Editing a Nanobody Against a Thermococcus LSM Domain Protein

The target, an LSM domain-containing protein from Thermococcus: MGLIQFRRLWGEKVIVERKNRDVVVGTLSGEDGMFIYLENGQLIRENQTIEVPTAIISKKSISMLRVAKNDS

The starting nanobody: QVQLVESGGGLVQPGGSLRLSCAASGSSTDFMPWGWYRQAPGEQRESVASMLLSGSTSYADSVKGRFTISRDNAKNTVALQMNSLKPEDTAVYYCHASDLGVKKAEDYWGQGTQVTVSS

In silico complex, binder last:
């Protein structure tokens, strides 16, 4: 996971599941070798949603990342 | 809007089984996390079982090995199979989901279904 690149997803709203079971949703604004950066994020833990204007997520902590589907 | 409806609660003897079901309706298909919670009288609501978008599951220690969460994407439902029920499992059980497909993620709760384990 730490060497995976997500460049073609930059600008997309993504859903990130972390190994600790946190879920972070936000716009993927960039990355480096170790981290991805989300803007306008939300951290979802159990039954809580926490606003995270800028989320810095270690690539090693990611268990799943996908593009969010369109809203209806 | 998303609406969650639980069913399958009832009265059962110790050692018995029940299967709870939660049906989701609405226009979004990105529901995460799917979870079951319970609340006994005078207690805080507690997490029982959860399932992430990836299908990864987690269980409270008190129910591990006895309860199983599952999802049926074709029916847009999540279920909780409860085996070897004990009196301490008596509670109102709630279905919870987050709709992640909307501009801002939103949490949804069902109205709850009563489970009573008593001889």
């Amino acid at each position: 996971m730490g060497l995976i690149q997500f460049r073609r997803l930059w600008g997309e709203k993504v859903i990130v599941e972390r190994k600790n079971r946190d879920v972070v949703v936000g716009t993927l604004s960039g990355e480096d070798g170790m981290f991805i950066y989300l803007e306008n994020g939300q951290l979802i833990r159990e039954n809580q949603t926490i606003e995270v204007p800028t989320a810095i997520i270690s690539k090693k902590s990611i268990s799943m990342l996908r593009v969010a589907k369109n809203d209806s | 809007q998303v609406q969650l409806v639980e069913s399958g609660g009832g009265l059962v003897q110790p050692g018995g089984s029940l299967r709870l079901s939660c049906a989701a309706s609405g226009s979004s298909t990105d529901f995460m996390p799917w979870g079951w919670y319970r609340q006994a009288p005078g207690e805080q609501r507690e997490s029982v079982a959860s399932m992430l978008l990836s299908g990864s599951t987690s269980y409270a220690d008190s129910v591990k090995g006895r309860f199983t969460i599952s999802r049926d994407n074709a029916k847009n439902t999540v279920a909780l199979q409860m085996n070897s029920l004990k009196p301490e499992d008596t509670a109102v059980y709630y279905c919870h989901a987050s709709d992640l497909g909307v501009k801002k993620a939103e949490d949804y709760w069902g109205q709850g279904t009563q489970v009573t384990v008593s001889s």

The site lies mainly on the target's strands, where hydrophobic I15, V25, I44 and M64 sit among charged residues such as E17, R21 and R66. All three nanobody CDR loops reach the target. Numbering is sequential along each chain, and residues belong to the binder unless labelled as the target's.

Every structure and binding effect here is predicted, not measured. Each trial edits the template, the best design so far.

Trial 1. Problem: What does S98R+K104R do to binding? Solution: Predicted binding falls sharply. In CDR3, S98 grazes target I44, and K104 forms a salt bridge with target E51. The variant has no reliable pose. Arginine keeps the charge at 104 but may crowd position 98, though neither edit is tested alone.

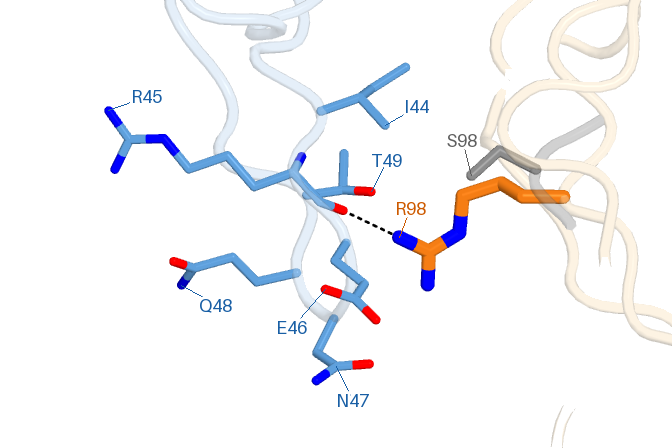
S98R near target I44, R45 and E46, with the old side chain gray, the new one orange and target residues blue. Each close-up shows one of several predicted models, with close polar atoms joined by dashes; a bond that most other predictions lack is treated as absent in the text.

Trial 2. Problem: Imagine the template with L52N+D107N. How does its affinity compare? Solution: Predicted affinity is far lower. L52 in CDR2 rests against target E17 and R21, while D107 in CDR3 hydrogen-bonds to target T49. No dependable pose emerges. Asparagine can still hydrogen-bond at 107, so losing leucine's nonpolar surface seems the likelier cause.

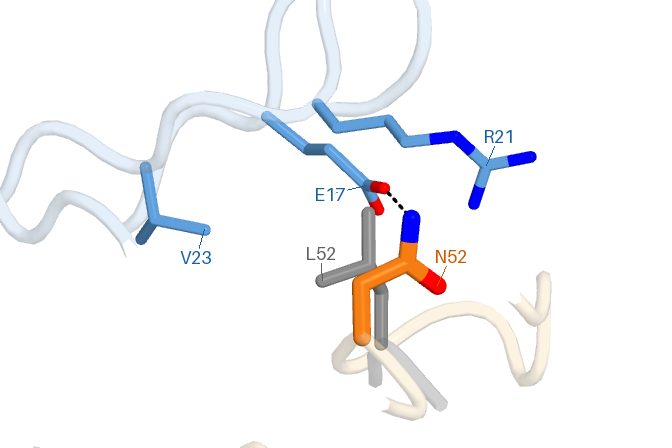
L52N beside target E17, R21 and V23.

Trial 3. Problem: Where does S27I stand relative to the template? Solution: It is ahead in predicted binding and becomes the template. Neither residue at this CDR1 position touches the target steadily. Nearby D30 gains packing against target I15 and A68, while K103 loses its backbone hydrogen bond to target K13. The benefit may be indirect, through loop shape.

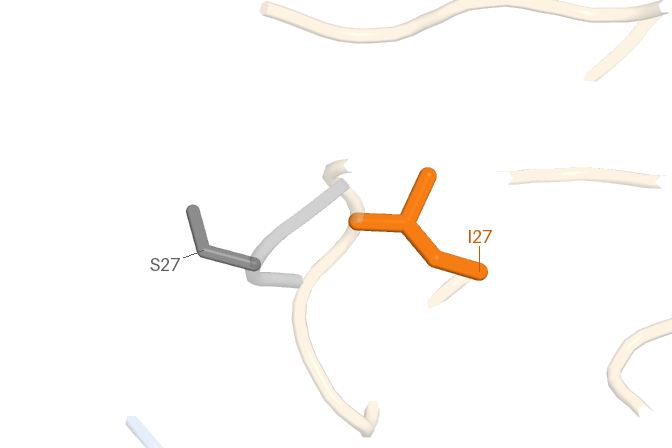
S27I, with the old binder laid onto the new pose and no target residue close enough to draw.

Trial 4. Problem: Does W34Y+S56G bind better or worse? Solution: Much worse, by prediction. W34 in CDR1 lies against target V23, I44, R45 and E46, and S56 in CDR2 hydrogen-bonds to target R21. The variant's placement is uncertain. A smaller ring and a missing serine hydroxyl could each contribute.

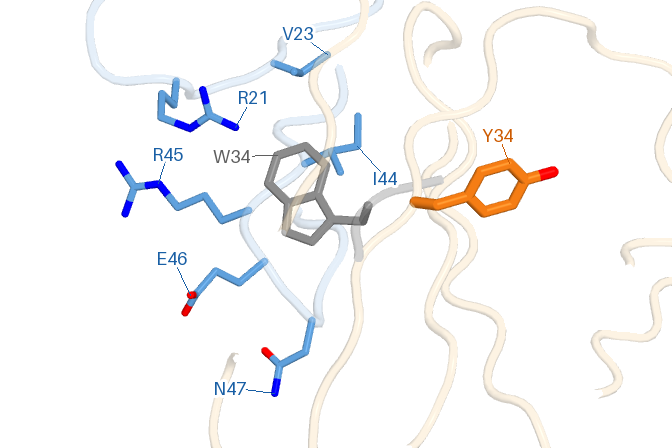
W34Y laid onto the earlier pose, near target V23, I44, R45 and E46.

Trial 5. Problem: S56G+V102A binds about as well as the template. True or false? Solution: False; modelled binding is far weaker, with no credible pose. Glycine again removes the hydroxyl beside target R21. V102 in CDR3 bonds to target K13 through backbone atoms, which alanine retains, so suspicion leans toward S56G.

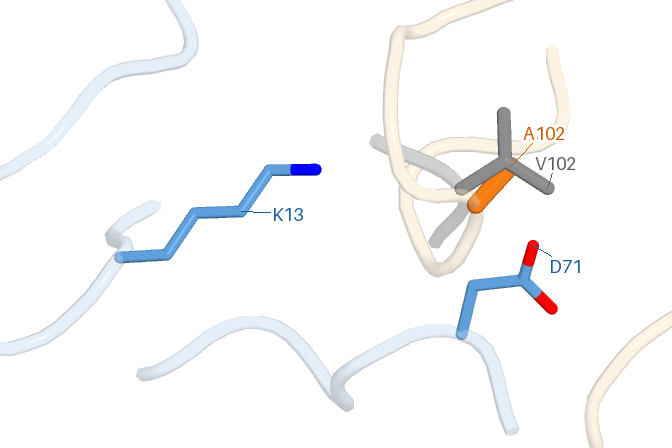
V102A near target K13 and D71.

Trial 6. Problem: If I introduce K104D+A105Y, does binding go down? Solution: Yes, predicted binding drops steeply, and no pose is trustworthy. Aspartate replaces the lysine paired with target E51, potentially turning attraction into repulsion. Tyrosine adds bulk where A105 makes a backbone hydrogen bond with target Q42. Either could be responsible.

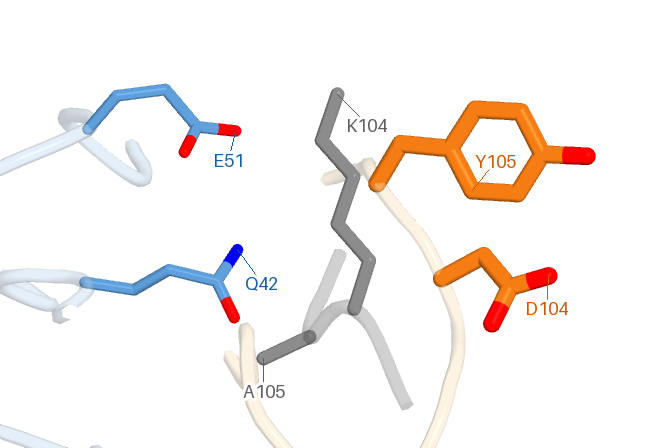
A105Y and K104D laid onto the earlier pose, near target Q42 and E51.

Trial 7. Problem: Summarise the effect of L53P+S58G. Solution: Predicted binding is reduced. In CDR2, L53 packs against target I15 and R66 and makes a backbone hydrogen bond with target E17. Proline, which lacks a backbone NH, meets target V23 instead. G58 only brushes target R21, where serine packed. D30 also loses contacts, and gains at F31, T57 and A105 apparently fail to compensate.

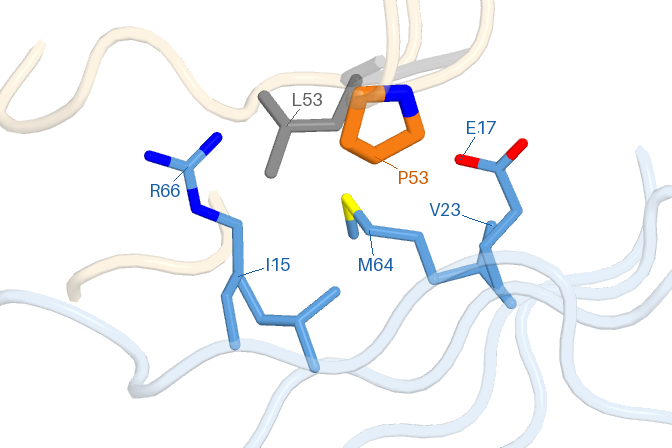
L53P among target I15, E17, V23, M64 and R66.

Trial 8. Problem: Suppose only L100S+D107S is changed. How does affinity compare? Solution: It is expected to be far lower, and the pose is unresolved. L100 in CDR3 covers target I15, V25 and I44, while D107 hydrogen-bonds to target Q48 and T49. Serine is probably too small and polar for the first job, and may be too short for the second.

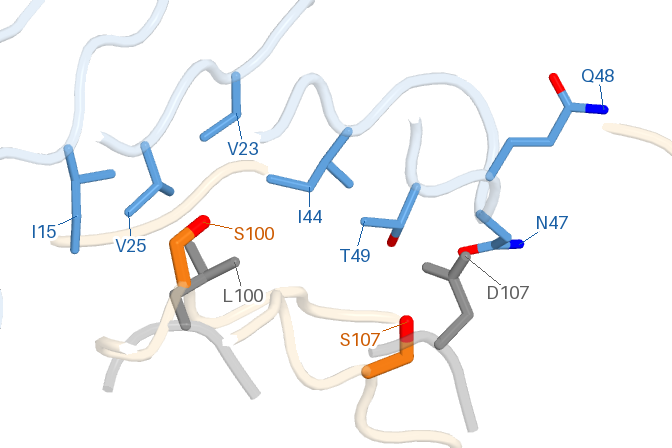
L100S and D107S near target I15, V25, I44, Q48 and T49.

Trial 9. Problem: Where does P33R+A105V place against the template? Solution: It moves ahead in predicted binding, and both edits carry forward. P33 in CDR1 has no lasting target contact, whereas arginine reaches target E46, packing against it and hydrogen-bonding to its backbone. V105 keeps alanine's backbone bond to target Q42 and adds packing on target Q42 and I44. F31 takes over from D30 against target I15 and A68. Both longer side chains plausibly help, but their shares are unknown.

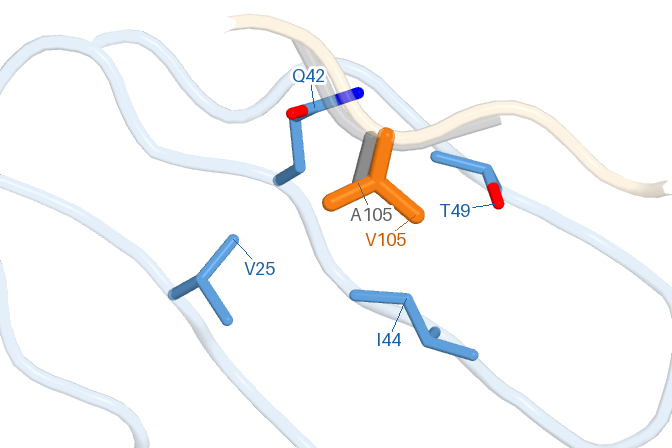
A105V beside target V25, Q42, I44 and T49.

Trial 10. Problem: Is L100V+G101W a better or worse binder? Solution: Far worse in the prediction, with no settled pose. Valine shortens the side chain spanning target I15, V23, V25 and I44. G101 only skims target K13, A68 and D71, and tryptophan there may crowd the interface or restrict CDR3's shape.

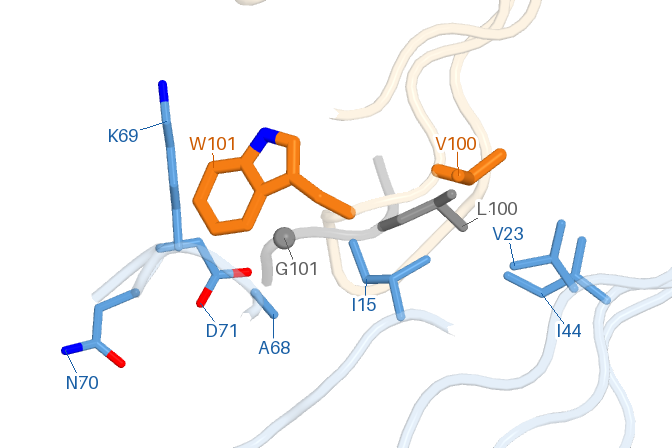
L100V and G101W near target I15, V23, I44, A68 and D71.

Trial 11. Problem: R33Y+L100E leaves binding about equal. True or false? Solution: False; computed binding is much weaker. Y33 still touches target E46 but loses arginine's hydrogen bond. E100 leaves the hydrophobic patch for target A68, K69 and N70, and F31 and V102 lose contacts too. Glutamate's new hydrogen bonds appear a poor trade for leucine's packing, although R33Y may share the blame.

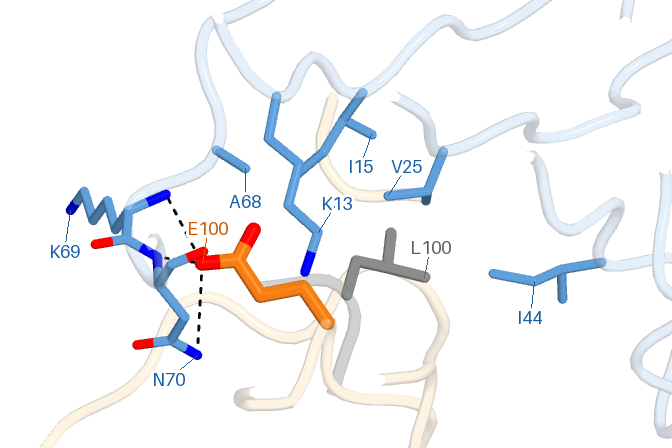
L100E with target I15, V25, I44, A68, K69 and N70.

Trial 12. Problem: Does introducing L52Y lower binding? Solution: Yes, predicted binding falls a long way, and the variant cannot be placed reliably. This lone edit replaces the leucine lying against target E17 and R21. Together with L52N, it suggests that these long, charged side chains favor a medium-sized aliphatic neighbor.

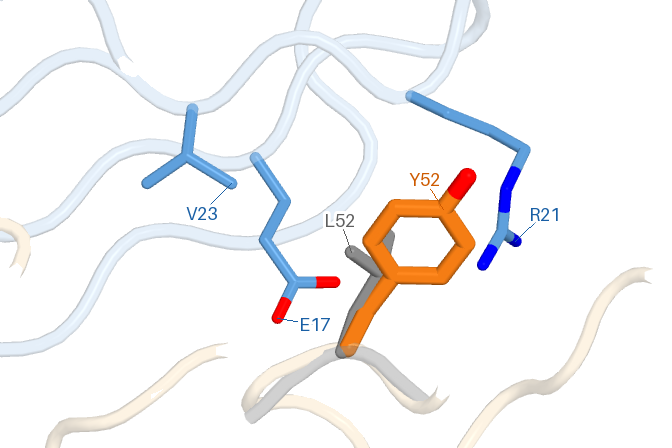
L52Y laid onto the earlier pose, beside target E17, R21 and V23.

Trial 13. Problem: What is the binding consequence of S56G+D107S? Solution: The predicted loss is large, with no convincing pose. The edits alter hydrogen-bonding partners of target R21 and T49. Each has already appeared in a poorly faring pair, which casts doubt on both without isolating either.

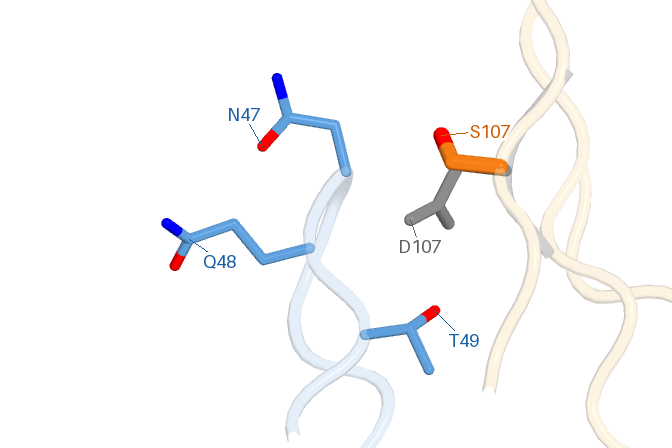
D107S laid onto the earlier pose, near target N47, Q48 and T49.

Trial 14. Problem: Picture the template with S98D+V105T. What happens to affinity? Solution: Modelled affinity is far lower, and the pose is uncertain. S98 lightly touches target I44, while V105 packs against target Q42 and I44. Both edits raise polarity beside that isoleucine, which may be costly. With S98R, this hints that position 98 tolerates charge poorly.

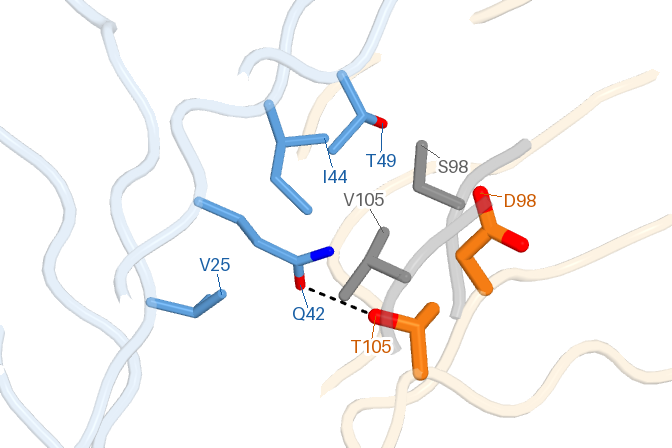
V105T and S98D near target V25, Q42, I44 and T49.

Trial 15. Problem: How does L53Y+K103Y rank against the template? Solution: It is far behind in predicted binding and lacks a dependable pose. L53 nestles against target I15, M64 and R66, where a rigid ring may not fit. K103 has only glancing contact with target K13, Q42 and D71, so its contacts explain little.

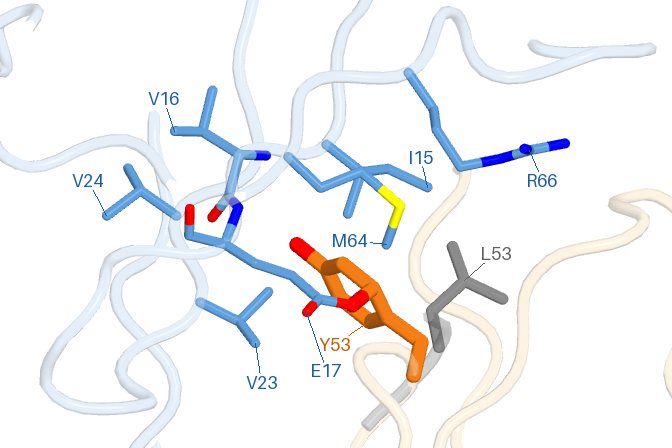
L53Y among target I15, E17, M64 and R66.

Trial 16. Problem: Would M32I+D107N bind better or worse? Solution: Better, by prediction, so it becomes the template. M32 in CDR1 has no consistent target contact, but isoleucine packs against target I15 and I44, while F31 withdraws from target I15 and A68. N107 keeps a hydrogen bond to target T49 but gives up aspartate's other contacts. The new hydrophobic packing probably drives the gain, though it is not isolated. Asparagine's tolerance here also points back to L52N in trial 2.

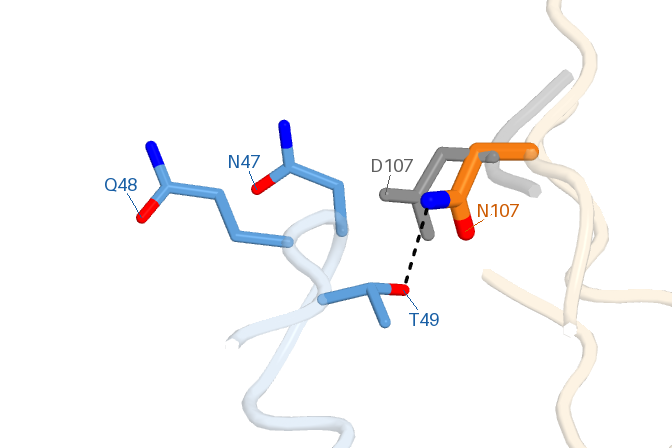
D107N beside target N47, Q48 and T49.

Trial 17. Problem: D30E and the template bind about equally. True or false? Solution: True; predicted binding is roughly unchanged, and D30 stays. Aspartate in CDR1 rests against target K69. Glutamate keeps that contact, hydrogen-bonds to the same residue's backbone and forms a salt bridge with target R66. The contacts do not explain why these additions bring no gain.

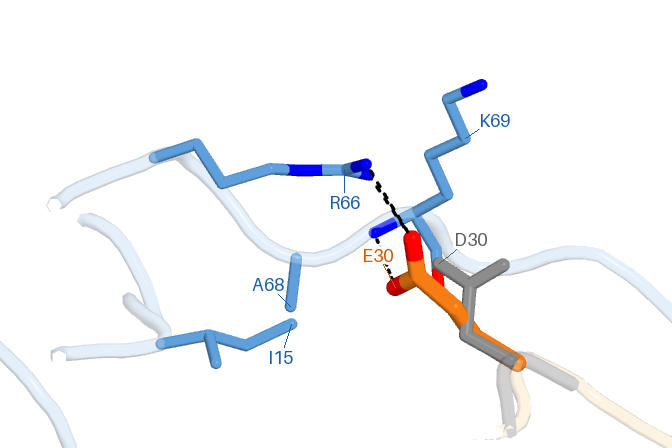
D30E near target I15, R66, A68 and K69.

The best design carries S27I+M32I+P33R+A105V+D107N. It has a confidently modelled interface and is predicted to bind far better than the starting nanobody.

Its sequence: QVQLVESGGGLVQPGGSLRLSCAASGISTDFIRWGWYRQAPGEQRESVASMLLSGSTSYADSVKGRFTISRDNAKNTVALQMNSLKPEDTAVYYCHASDLGVKKVENYWGQGTQVTVSS

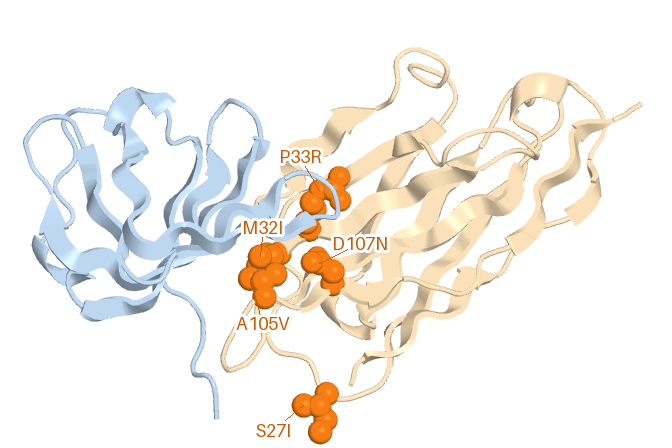
The final complex, with the target pale blue, the binder pale orange and side chains that differ from the start as orange spheres.

What does this target want from a binder? The predictions favor aliphatic side chains over its hydrophobic strand surface, with I32, L100 and V105 together covering target I15, V25 and I44. In CDR2, they favor L52 against target E17, R21 and V23, and L53 against target I15, M64 and R66. I27 appears to help indirectly.

Around that packing, the favored design supplies polar partners. S54 hydrogen-bonds to target E17, S50 and S56 to target R21, and N107 to target T49. R33 forms a salt bridge with target E46 in the final model, and framework Y37 and S47 hydrogen-bond to the same glutamate. Either acidic residue serves at position 30.

The predictions most directly disfavor tyrosine at 52. Evidence from paired edits also cautions against asparagine at 52, proline or tyrosine at 53, glycine at 56, charge at 98, shorter or polar residues at 100, bulky or polar residues at 105, and serine at 107.